# A Minibinder for a Dirigent Protein, Mutation by Mutation

The target is a dirigent protein from Triticinae, and the sequence shown may be one domain of it.

Target sequence: MLNMASHLTSASLATLLAAGMATVLFASAAHGVGTQGAPKHLHFYMHDSSTGPKPTTVLIANGTGQPLKGSGGSARFGDTMVMDDRLTEGPTPASRVVGRAQGFYVTASQGDPAVLLTMNVLLADGPYNGSSLAVMGRNNVMMPERELAVVGGTGVFRMATGYVLWKTASWREGSAVLELDAFVYVSPAAAGA

Starting binder, the first template: MLELIEQIKEHLEELEAKLKELQPDPDADPDPPVKKQQKIVKRAKAILEYLEDQYKEEQERAQ

Predicted structure:
């Protein structure tokens, strides 16, 4: 007889939890969809150099173990780089400067030459001058195309979300030009409402 | 991707030409500048091979 009461209580609780969870999911989905407009599209080139008299990226901590496969013998688990790269409108170094990418990346993979990258994209020209995007993601630098997340921002990009499509436009020993397409969903409050 | 692969092939040709300039006789014992350039060439070859393998895999998935 006591086991019958336990089973009835358990079944009733499971039914109530399922009903409550369904209600919460419905409200959350409706709220999220109704608040965002079409994304802003920003396109620029990022110039990374580890050589010459004024490198824009520098090794600040050495990794350990053997070089990772597919890194050309150059990357180890734990390698940590700091960067401050120019952003330009076109692919050449002489192109108009539109901002800077400032941050760091660490080889956080034991199996391939992938880094955890985090950076601020500081905009210094055009309609977003003085605002920034916060970008973070896994970046396998040997892949020609990869995707990173927009996890926030400042100024007109306060509370922004989105993604960055990240391509290697050219590579030379000690330098790379990266093509970035950022698709940014701006919060209605930050957009000047 | 093919454009990046072609750009790196051209760069590799430049790196190999520099190596031959530094050490015209490939059987000579390499000095420190030659050893450095040998590592640079090896790295570029590994990068190119990796990219070519990834391109081949992408073409196969698109089939």
């Amino acid at each position: 007889m006591l086991n019958m009461a336990s089973h009835l209580t358990s079944a009733s609780l499971a039914t109530l939890l399922a009903a409550g969870m369904a209600t919460v999911l419905f409200a959350s989905a409706a709220h999220g969809v109704g608040t965002q407009g079409a994304p802003k599209h920003l396109h620029f080139y990022m110039h990374d150099s580890s050589t010459g008299p004024k490198p824009t990226t520098v090794l600040i901590a050495n990794g350990t173990g053997q070089p990772l496969k597919g890194s050309g013998g150059s990357a180890r688990f734990g390698d940590t780089m700091v960067m401050d790269d120019r952003l330009t409108e076109g692919p050449t170094p002489a192109s108009r400067v539109v901002g800077r990418a400032q941050g760091f990346y660490v080889t956080a993979s034991q199996g391939d030459p992938a880094v955890l990258l985090t950076m601020n994209v500081l905009l210094a020209d055009g309609p977003y001058n003085g605002s920034s995007l916060a970008v973070m993601g896994r970046n396998n630098v040997m892949m020609p195309e990869r995707e990173l997340a927009v996890v926030g921002g400042t100024g007109v990009f306060r509370m922004a979300t989105g993604y960055v499509l990240w391509k290697t436009a050219s590579w030379r020993e000690g330098s790379a030009v990266l093509e970035l397409d950022a698709f940014v969903y701006v919060s209605p409050a930050a957009a000047g409402a | 991707m093919l454009e990046l692969i072609e750009q790196i092939k051209e760069h590799l040709e430049e790196l190999e030409a520099k190596l031959k300039e530094l050490q015209p006789d490939p059987d000579a014992d390499p000095d420190p500048p030659v050893k450095k350039q040998q590592k640079i060439v090896k790295r570029a070859k590994a990068i190119l091979e990796y990219l070519e393998d990834q391109y081949k895999e992408e073409q196969e998935r698109a089939q």

The structures here are computed models, and so are the verdicts: each effect on binding is inferred from how a structure prediction model rates the interface, and nothing is measured.

## Step 1: Met1Arg, Glu14Pro, Ile40Thr and Tyr50Ala

Problem: Four binder positions change together: Met1 in the leading loop, Glu14 in helix 1, and Ile40 and Tyr50 in helix 2. Can the interface absorb all four?

Solution: The combination is predicted to impair binding severely, and the template stays as it is. In the template, Met1 rests against target Pro144, Glu14 forms a salt bridge with target Arg172, Ile40 lies against target Glu173, and Tyr50 covers target Met142. With the mutations, the model finds no docked arrangement it trusts, so no new contacts can be read. Proline tends to disrupt helices, which may contribute, but the four effects can't be separated.

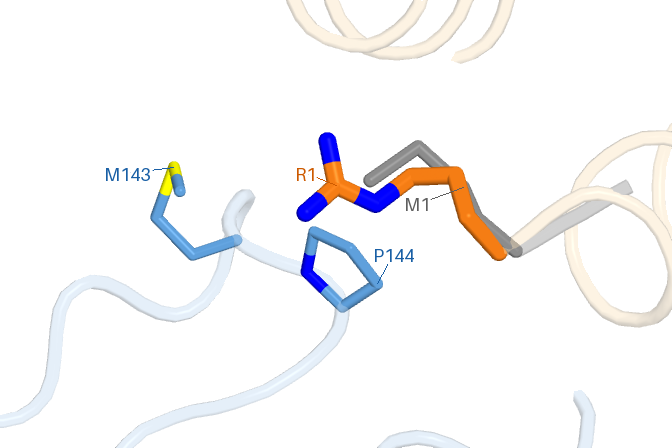
Met1Arg laid onto the earlier design's pose, near target Met143 and Pro144; the old side chain is gray, the new one orange and the target's residues blue. These views use one predicted model apiece and draw its polar contacts as dashes; the text goes by what most predictions agree on, which may be fewer bonds.

## Step 2: Met1Pro, Ile8Val, His11Leu and Gln54Pro

Problem: Met1 changes again, now with Ile8 and His11 in helix 1 and Gln54 in helix 2. Do smaller or greasier side chains, plus two prolines, serve as well?

Solution: The variant scores far below the template, which is kept. Ile8 normally sits on target Trp171, and Gln54 on target Met143. His11 does more: it touches target Trp171 and Arg172, hydrogen-bonds to Arg172, and hydrogen-bonds to the backbone of target Glu173. Leucine's side chain can't form hydrogen bonds, a plausible part of the loss. With no reliable pose for the variant, though, the blame stays shared among all four mutations.

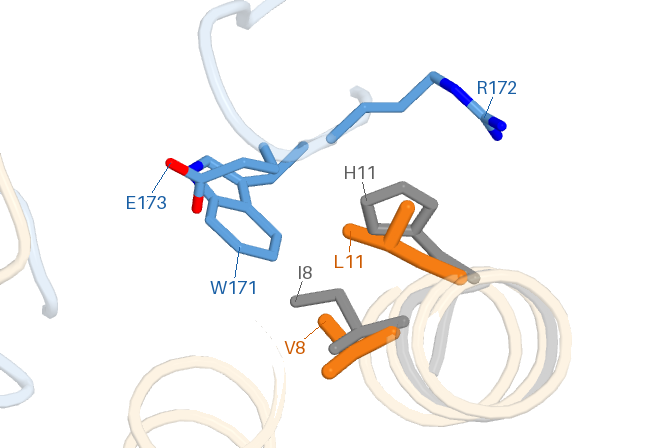
His11Leu and Ile8Val laid onto the earlier design's pose, near target Trp171, Arg172 and Glu173.

## Step 3: Glu58Ser

Problem: Glu58 lies late in helix 2, at the margin of the interface. Does swapping its charge for a small polar group matter?

Solution: The mutation is predicted to be tolerated, with binding about the same, but it isn't carried forward. Glu58 only grazes target Met143, and Ser58 makes no lasting contact with the target. Nearby, binder Gln54 also loses its contact with Met143. The near-neutral result probably reflects how little Glu58 contributes to begin with.

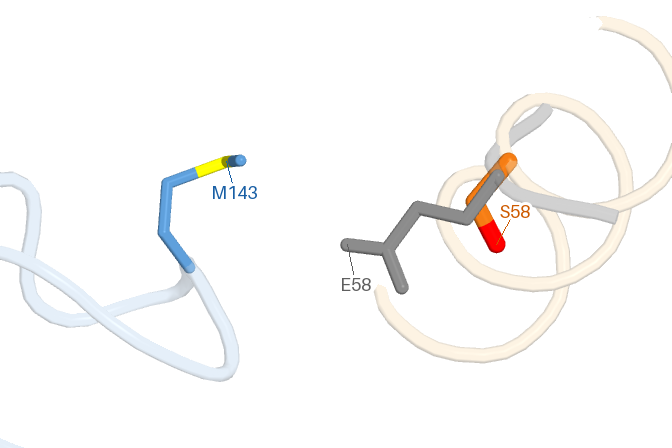
Glu58Ser, near target Met143.

## Step 4: Arg43Ala

Problem: Arg43, in helix 2, is cut back to a methyl group. How much does the long, positively charged side chain contribute?

Solution: Predicted affinity falls plainly, so Arg43 stays in the template. The arginine rests on target Gly72 and forms a salt bridge with target Glu173. Alanine keeps only a faint touch on Gly72. As this mutation is made alone, the drop belongs to position 43, and losing the charge pairing is the likely reason.

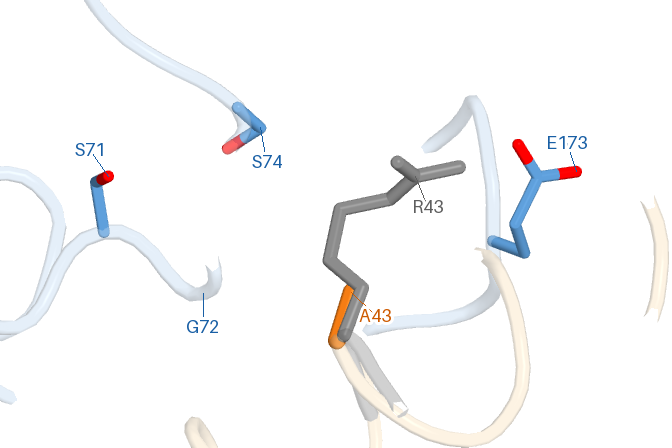
Arg43Ala, near target Ser71, Gly72, Ser74 and Glu173.

## Step 5: His11Arg

Problem: His11 returns, this time by itself. Can a longer, positively charged side chain take over in the middle of helix 1?

Solution: The mutation is predicted to be strongly damaging, and the template keeps its histidine. His11 contacts target Trp171 and Arg172 and hydrogen-bonds both to Arg172 and to the backbone of Glu173. For Arg11 the model offers no dependable pose, so the fate of these contacts is unknown. One inference is that arginine cannot stand in for histidine's particular set of contacts. Here, at least, the verdict belongs to one residue.

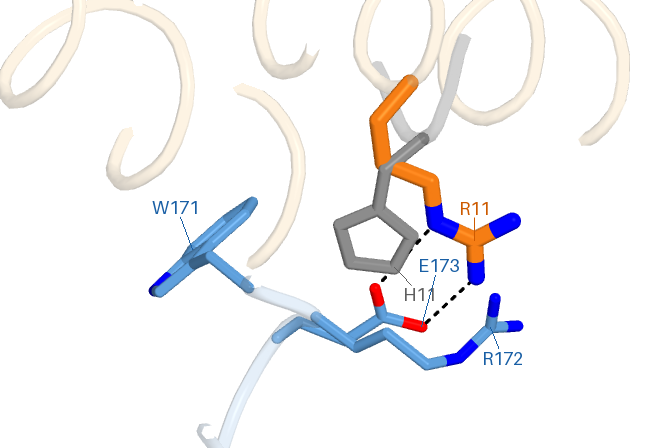
His11Arg, near target Trp171, Arg172 and Glu173.

## Step 6: Gln7Phe, Arg43Ile, Ala46Leu and Tyr50Ser

Problem: Gln7 in helix 1 becomes aromatic, while in helix 2 Arg43 and Ala46 become larger or greasier aliphatics and Tyr50 shrinks to serine. Does this redistribution of bulk help?

Solution: The variant comes out far behind in the prediction, and nothing is carried forward. Gln7 sits on target Ser170 and hydrogen-bonds to the backbone of target Trp171, something phenylalanine's side chain cannot do. Arg43 supplies the salt bridge to target Glu173, Ala46 merely brushes target Gly72, and Tyr50 covers target Met142. The variant's pose is unresolved. Step 4 shows that position 43 matters alone; the other three shares remain unknown.

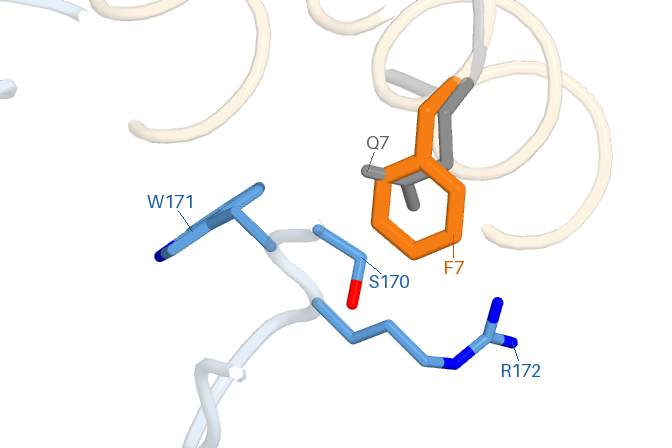
Gln7Phe laid onto the earlier design's pose, near target Ser170, Trp171 and Arg172.

## Step 7: Leu4Trp, Ile8Val, His11Trp and Arg43Asn

Problem: Two tryptophans enter helix 1 at Leu4 and His11, Ile8 is trimmed to valine, and Arg43 in helix 2 becomes a neutral amide. Can extra aromatic surface make up for what is removed?

Solution: Predicted affinity falls a long way, and the template is unchanged. Leu4 nestles against target Pro144, Thr168 and Ser170, while Ile8 covers Trp171. His11 and Arg43 bring the polar and charged contacts already described. No credible docked pose emerges. Losing the positive charge at Arg43 is one likely contributor, since asparagine is neutral, but the result is a joint one.

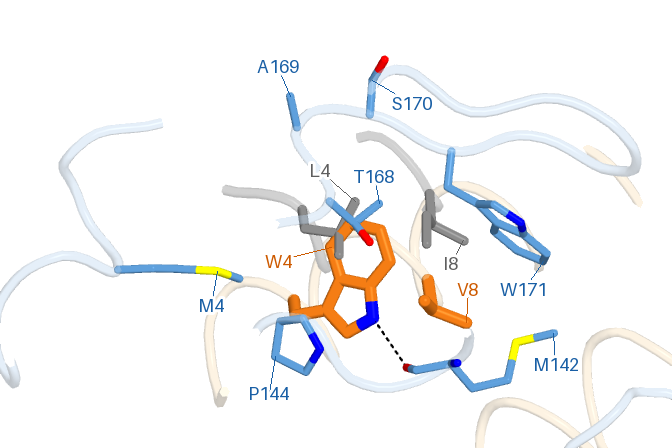
Leu4Trp and Ile8Val, near target Met142, Pro144, Thr168, Ser170 and Trp171.

## Step 8: Met1Phe, Gln7Ser, Ala44Gln and Gln54Asp

Problem: Met1 becomes aromatic, Gln7 is shortened, Ala44 in helix 2 is enlarged, and Gln54 gains a negative charge. Does the interface have room for these exchanges?

Solution: The set scores far below the template and is dropped. Met1 touches target Pro144, Gln7 holds target Ser170 and the backbone of Trp171, Ala44 lies on Trp171, and Gln54 meets Met143. The model can't place the variant with confidence. Glutamine is much bulkier than alanine, so crowding at position 44 is possible, though nothing here isolates it.

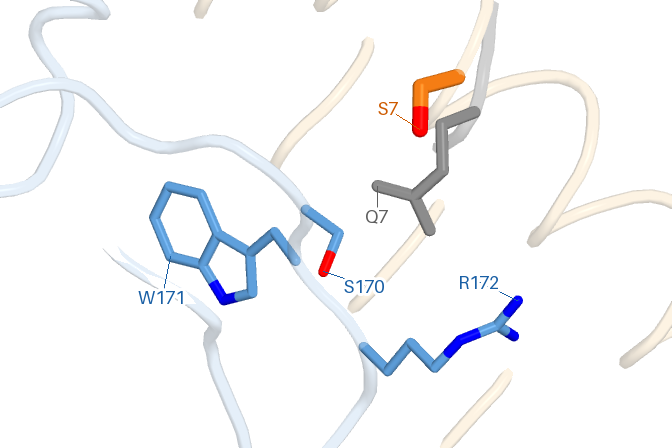
Gln7Ser, near target Ser170, Trp171 and Arg172.

## Step 9: Glu14Asp, Ile40Val, Ala44Leu and Ala46Leu

Problem: Two mutations are conservative trims, Glu14Asp in helix 1 and Ile40Val in helix 2. The other two enlarge alanines in helix 2. Is the combination mild enough?

Solution: It is not: the variant is predicted to impair binding badly, and the template stands. Glu14 pairs with target Arg172, Ile40 lies on Glu173, Ala44 sits on Trp171, and Ala46 scarcely reaches Gly72. Again no trustworthy pose appears. The added bulk at the two alanines may be hard to fit, but the shorter acid at position 14 changes at the same time.

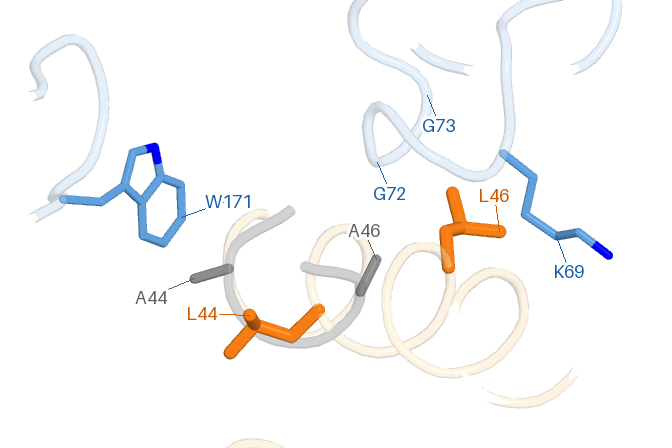
Ala46Leu and Ala44Leu, near target Lys69, Gly72, Gly73 and Trp171.

## Step 10: Met1Phe, Gln7Arg, Leu51Gly and Gln54Asp

Problem: Met1Phe and Gln54Asp reappear, now beside a charged residue at Gln7 and a glycine at Leu51 in helix 2. Do the new partners change the picture?

Solution: Binding is again predicted to be far weaker, and no mutation is kept. Leu51 makes only slight contact with target Met142 and Pro144, whereas Gln7 has its contact with Ser170 and its hydrogen bond to the backbone of Trp171. The docked arrangement is uncertain. Glycine loosens helices, which could add to the trouble, but the responsibility can't be divided.

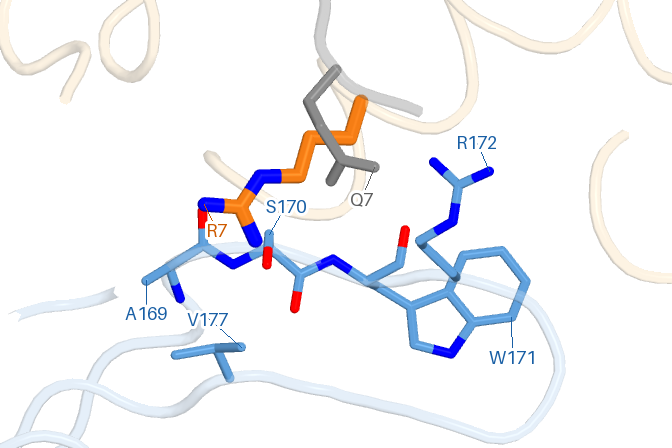
Gln7Arg laid onto the earlier design's pose, near target Ala169, Ser170, Trp171 and Arg172.

## Step 11: Leu4Phe, Glu14Asp, Ile47Val and Glu58Phe

Problem: Leu4 turns aromatic, Glu14 is shortened again, Ile47 in helix 2 loses a carbon, and Glu58 becomes a large hydrophobic residue. Can the template take this mixture?

Solution: The variant falls far behind in the prediction and is set aside. Leu4 fits against target Pro144, Thr168 and Ser170, Glu14 pairs with Arg172, and Ile47 covers Met142 and Trp171. Glu58 hardly meets Met143. With no settled pose, the contacts don't explain which change hurts, or whether they hurt only together.

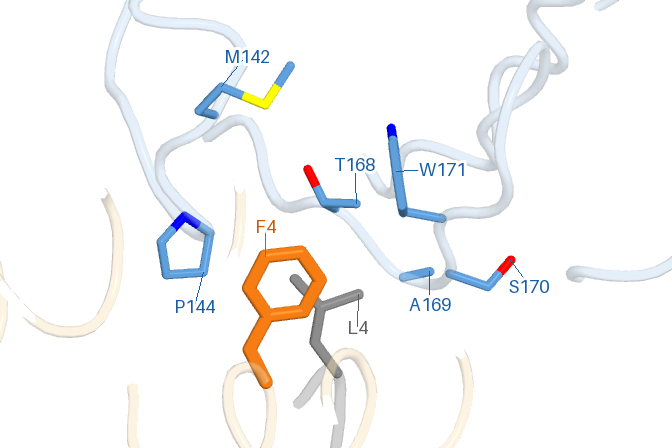
Leu4Phe, near target Met142, Pro144, Thr168, Ser170 and Trp171.

## Step 12: Arg43Leu

Problem: Arg43 is replaced alone, by a hydrophobic residue larger than alanine. Can greasy contact substitute for charge?

Solution: Predicted affinity drops sharply, and arginine remains. Arg43 gives up its contact with target Gly72 and its salt bridge with Glu173; Leu43 instead meets target Ser74 and Trp171, and the whole pose shifts. The new contacts evidently don't compensate in the model, probably because target Glu173 loses its charged partner.

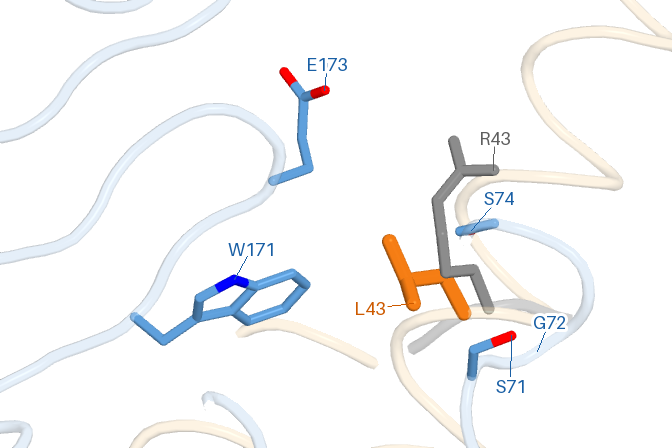
Arg43Leu, near target Ser71, Gly72, Ser74, Trp171 and Glu173.

## Step 13: Leu51Asn

Problem: Leu51, in helix 2, lies lightly against the target. What happens when it becomes polar?

Solution: The mutation is predicted to improve binding, and Asn51 joins the template. Leu51 scarcely touches target Met142 and Pro144; Asn51 hydrogen-bonds to the backbone of Met142 and rests on Pro144. The pose shifts too, bringing binder Lys42 onto target Gly72, Tyr50 onto Pro113 and Gln54 onto Pro144. The likely gain is a polar side chain meeting a polar backbone, though the shift may matter as much.

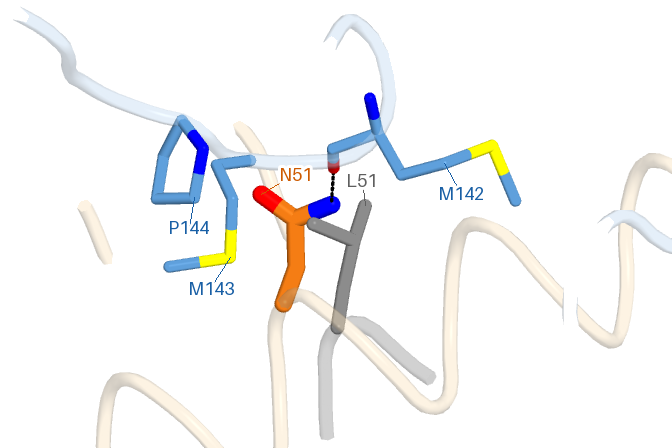
Leu51Asn, near target Met142, Met143 and Pro144.

## Step 14: Arg43Leu, on the new template

Problem: The same mutation is repeated with Asn51 in place and a shifted pose. Does the new setting make leucine acceptable?

Solution: No; it still scores far below the template, which keeps Arg43. In this setting the arginine contacts target Ser74 and retains its salt bridge with Glu173. Leu43 touches Ser74, Met142 and Trp171, more residues than before, yet loses the salt bridge. That again points to charge as the probable reason.

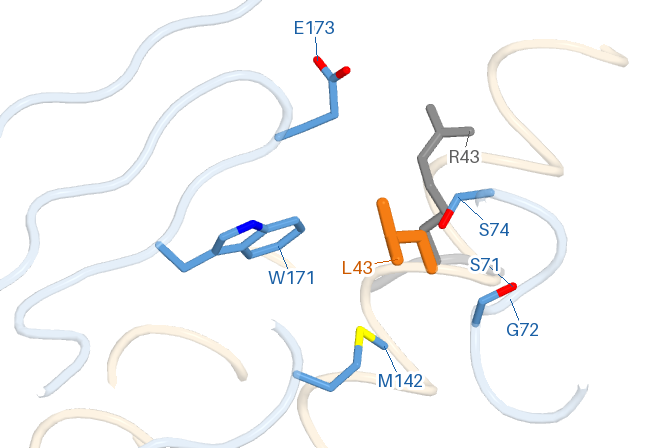
Arg43Leu on the new template, near target Ser71, Ser74, Met142, Trp171 and Glu173.

## Step 15: Gln23Asn, Ile40Lys, Ile47Gln and Gln59Met

Problem: Gln23 sits in the loop between the helices, and Ile40, Ile47 and Gln59 in helix 2. Can two hydrophobic contact residues become polar or charged while two outlying positions change?

Solution: The combination comes out ahead in the prediction, and all four mutations enter the template. Positions 23 and 59 have no steady target contact before or after. Lys40 keeps the contact with target Glu173. Gln47 keeps those with Met142 and Trp171 and adds hydrogen bonds to Trp171 and to the backbone of Met142. These additions are the likeliest source of the gain, but the mutations are not tested separately.

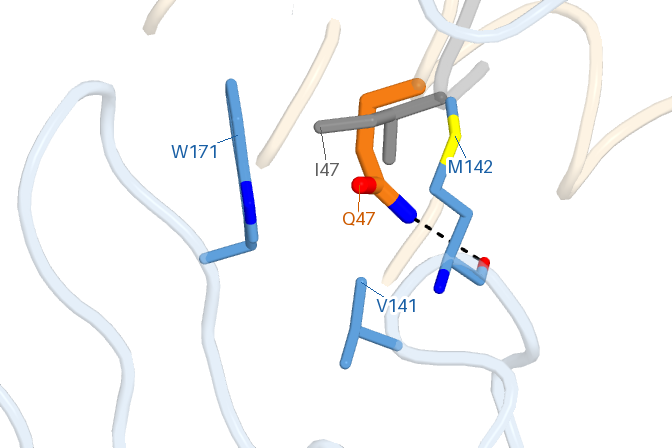
Ile47Gln, near target Val141, Met142 and Trp171.

## The finished design

The best design carries Leu51Asn, Gln23Asn, Ile40Lys, Ile47Gln and Gln59Met, and is predicted to bind far better than the starting binder.

Final binder: MLELIEQIKEHLEELEAKLKELNPDPDADPDPPVKKQQKKVKRAKAQLEYNEDQYKEEMERAQ

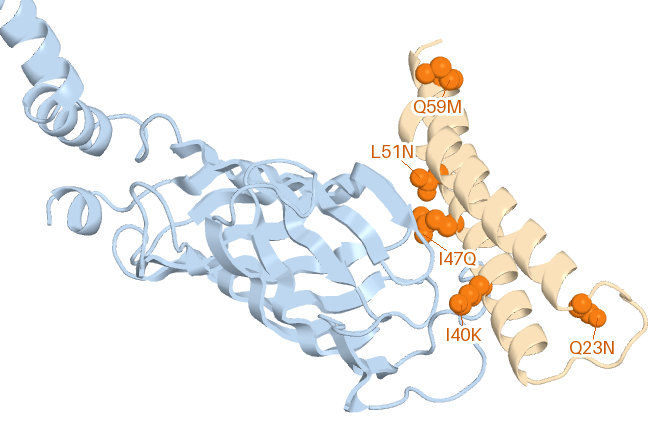
The whole final complex, with the target pale blue, the binder pale orange, and the side chains that differ from the start as orange spheres.

## What this target wants from a binder

The predictions favor a positive charge facing target Glu173. Arg43 is the best-supported case: alanine and leucine both fail there alone, leucine on two templates. Lys40 fits the same idea, but arrives in company.

Facing target Trp171 and Arg172, the predictions favor keeping His11, since arginine alone is strongly damaging. Glu14 pairs with Arg172 in the final model, and Gln7 reaches the backbone of Trp171; their replacements fail only within groups, so their individual weight is unproven.

Around target Met142, polar side chains that reach the backbone look useful. Asn51 does this when introduced; in the final model Gln47 makes that hydrogen bond, while Asn51 no longer shows a contact. Tyr50 adds broad contact there and a hydrogen bond to target Asn140. Met1, Leu4 and Ile8 supply hydrophobic contact with Pro144, Thr168, Ser170 and Trp171, and no replacement tried there succeeds, though none is tried alone.

What to avoid, on this evidence, is trading Arg43 for a neutral residue or His11 for arginine. Prolines within the helices and bulk at Ala44 or Ala46 are reasonable cautions, not isolated findings. Glu58 appears replaceable by serine, at least in the starting template; in the final model it sits near the like charge of target Glu145, so retesting it there is a sensible next question.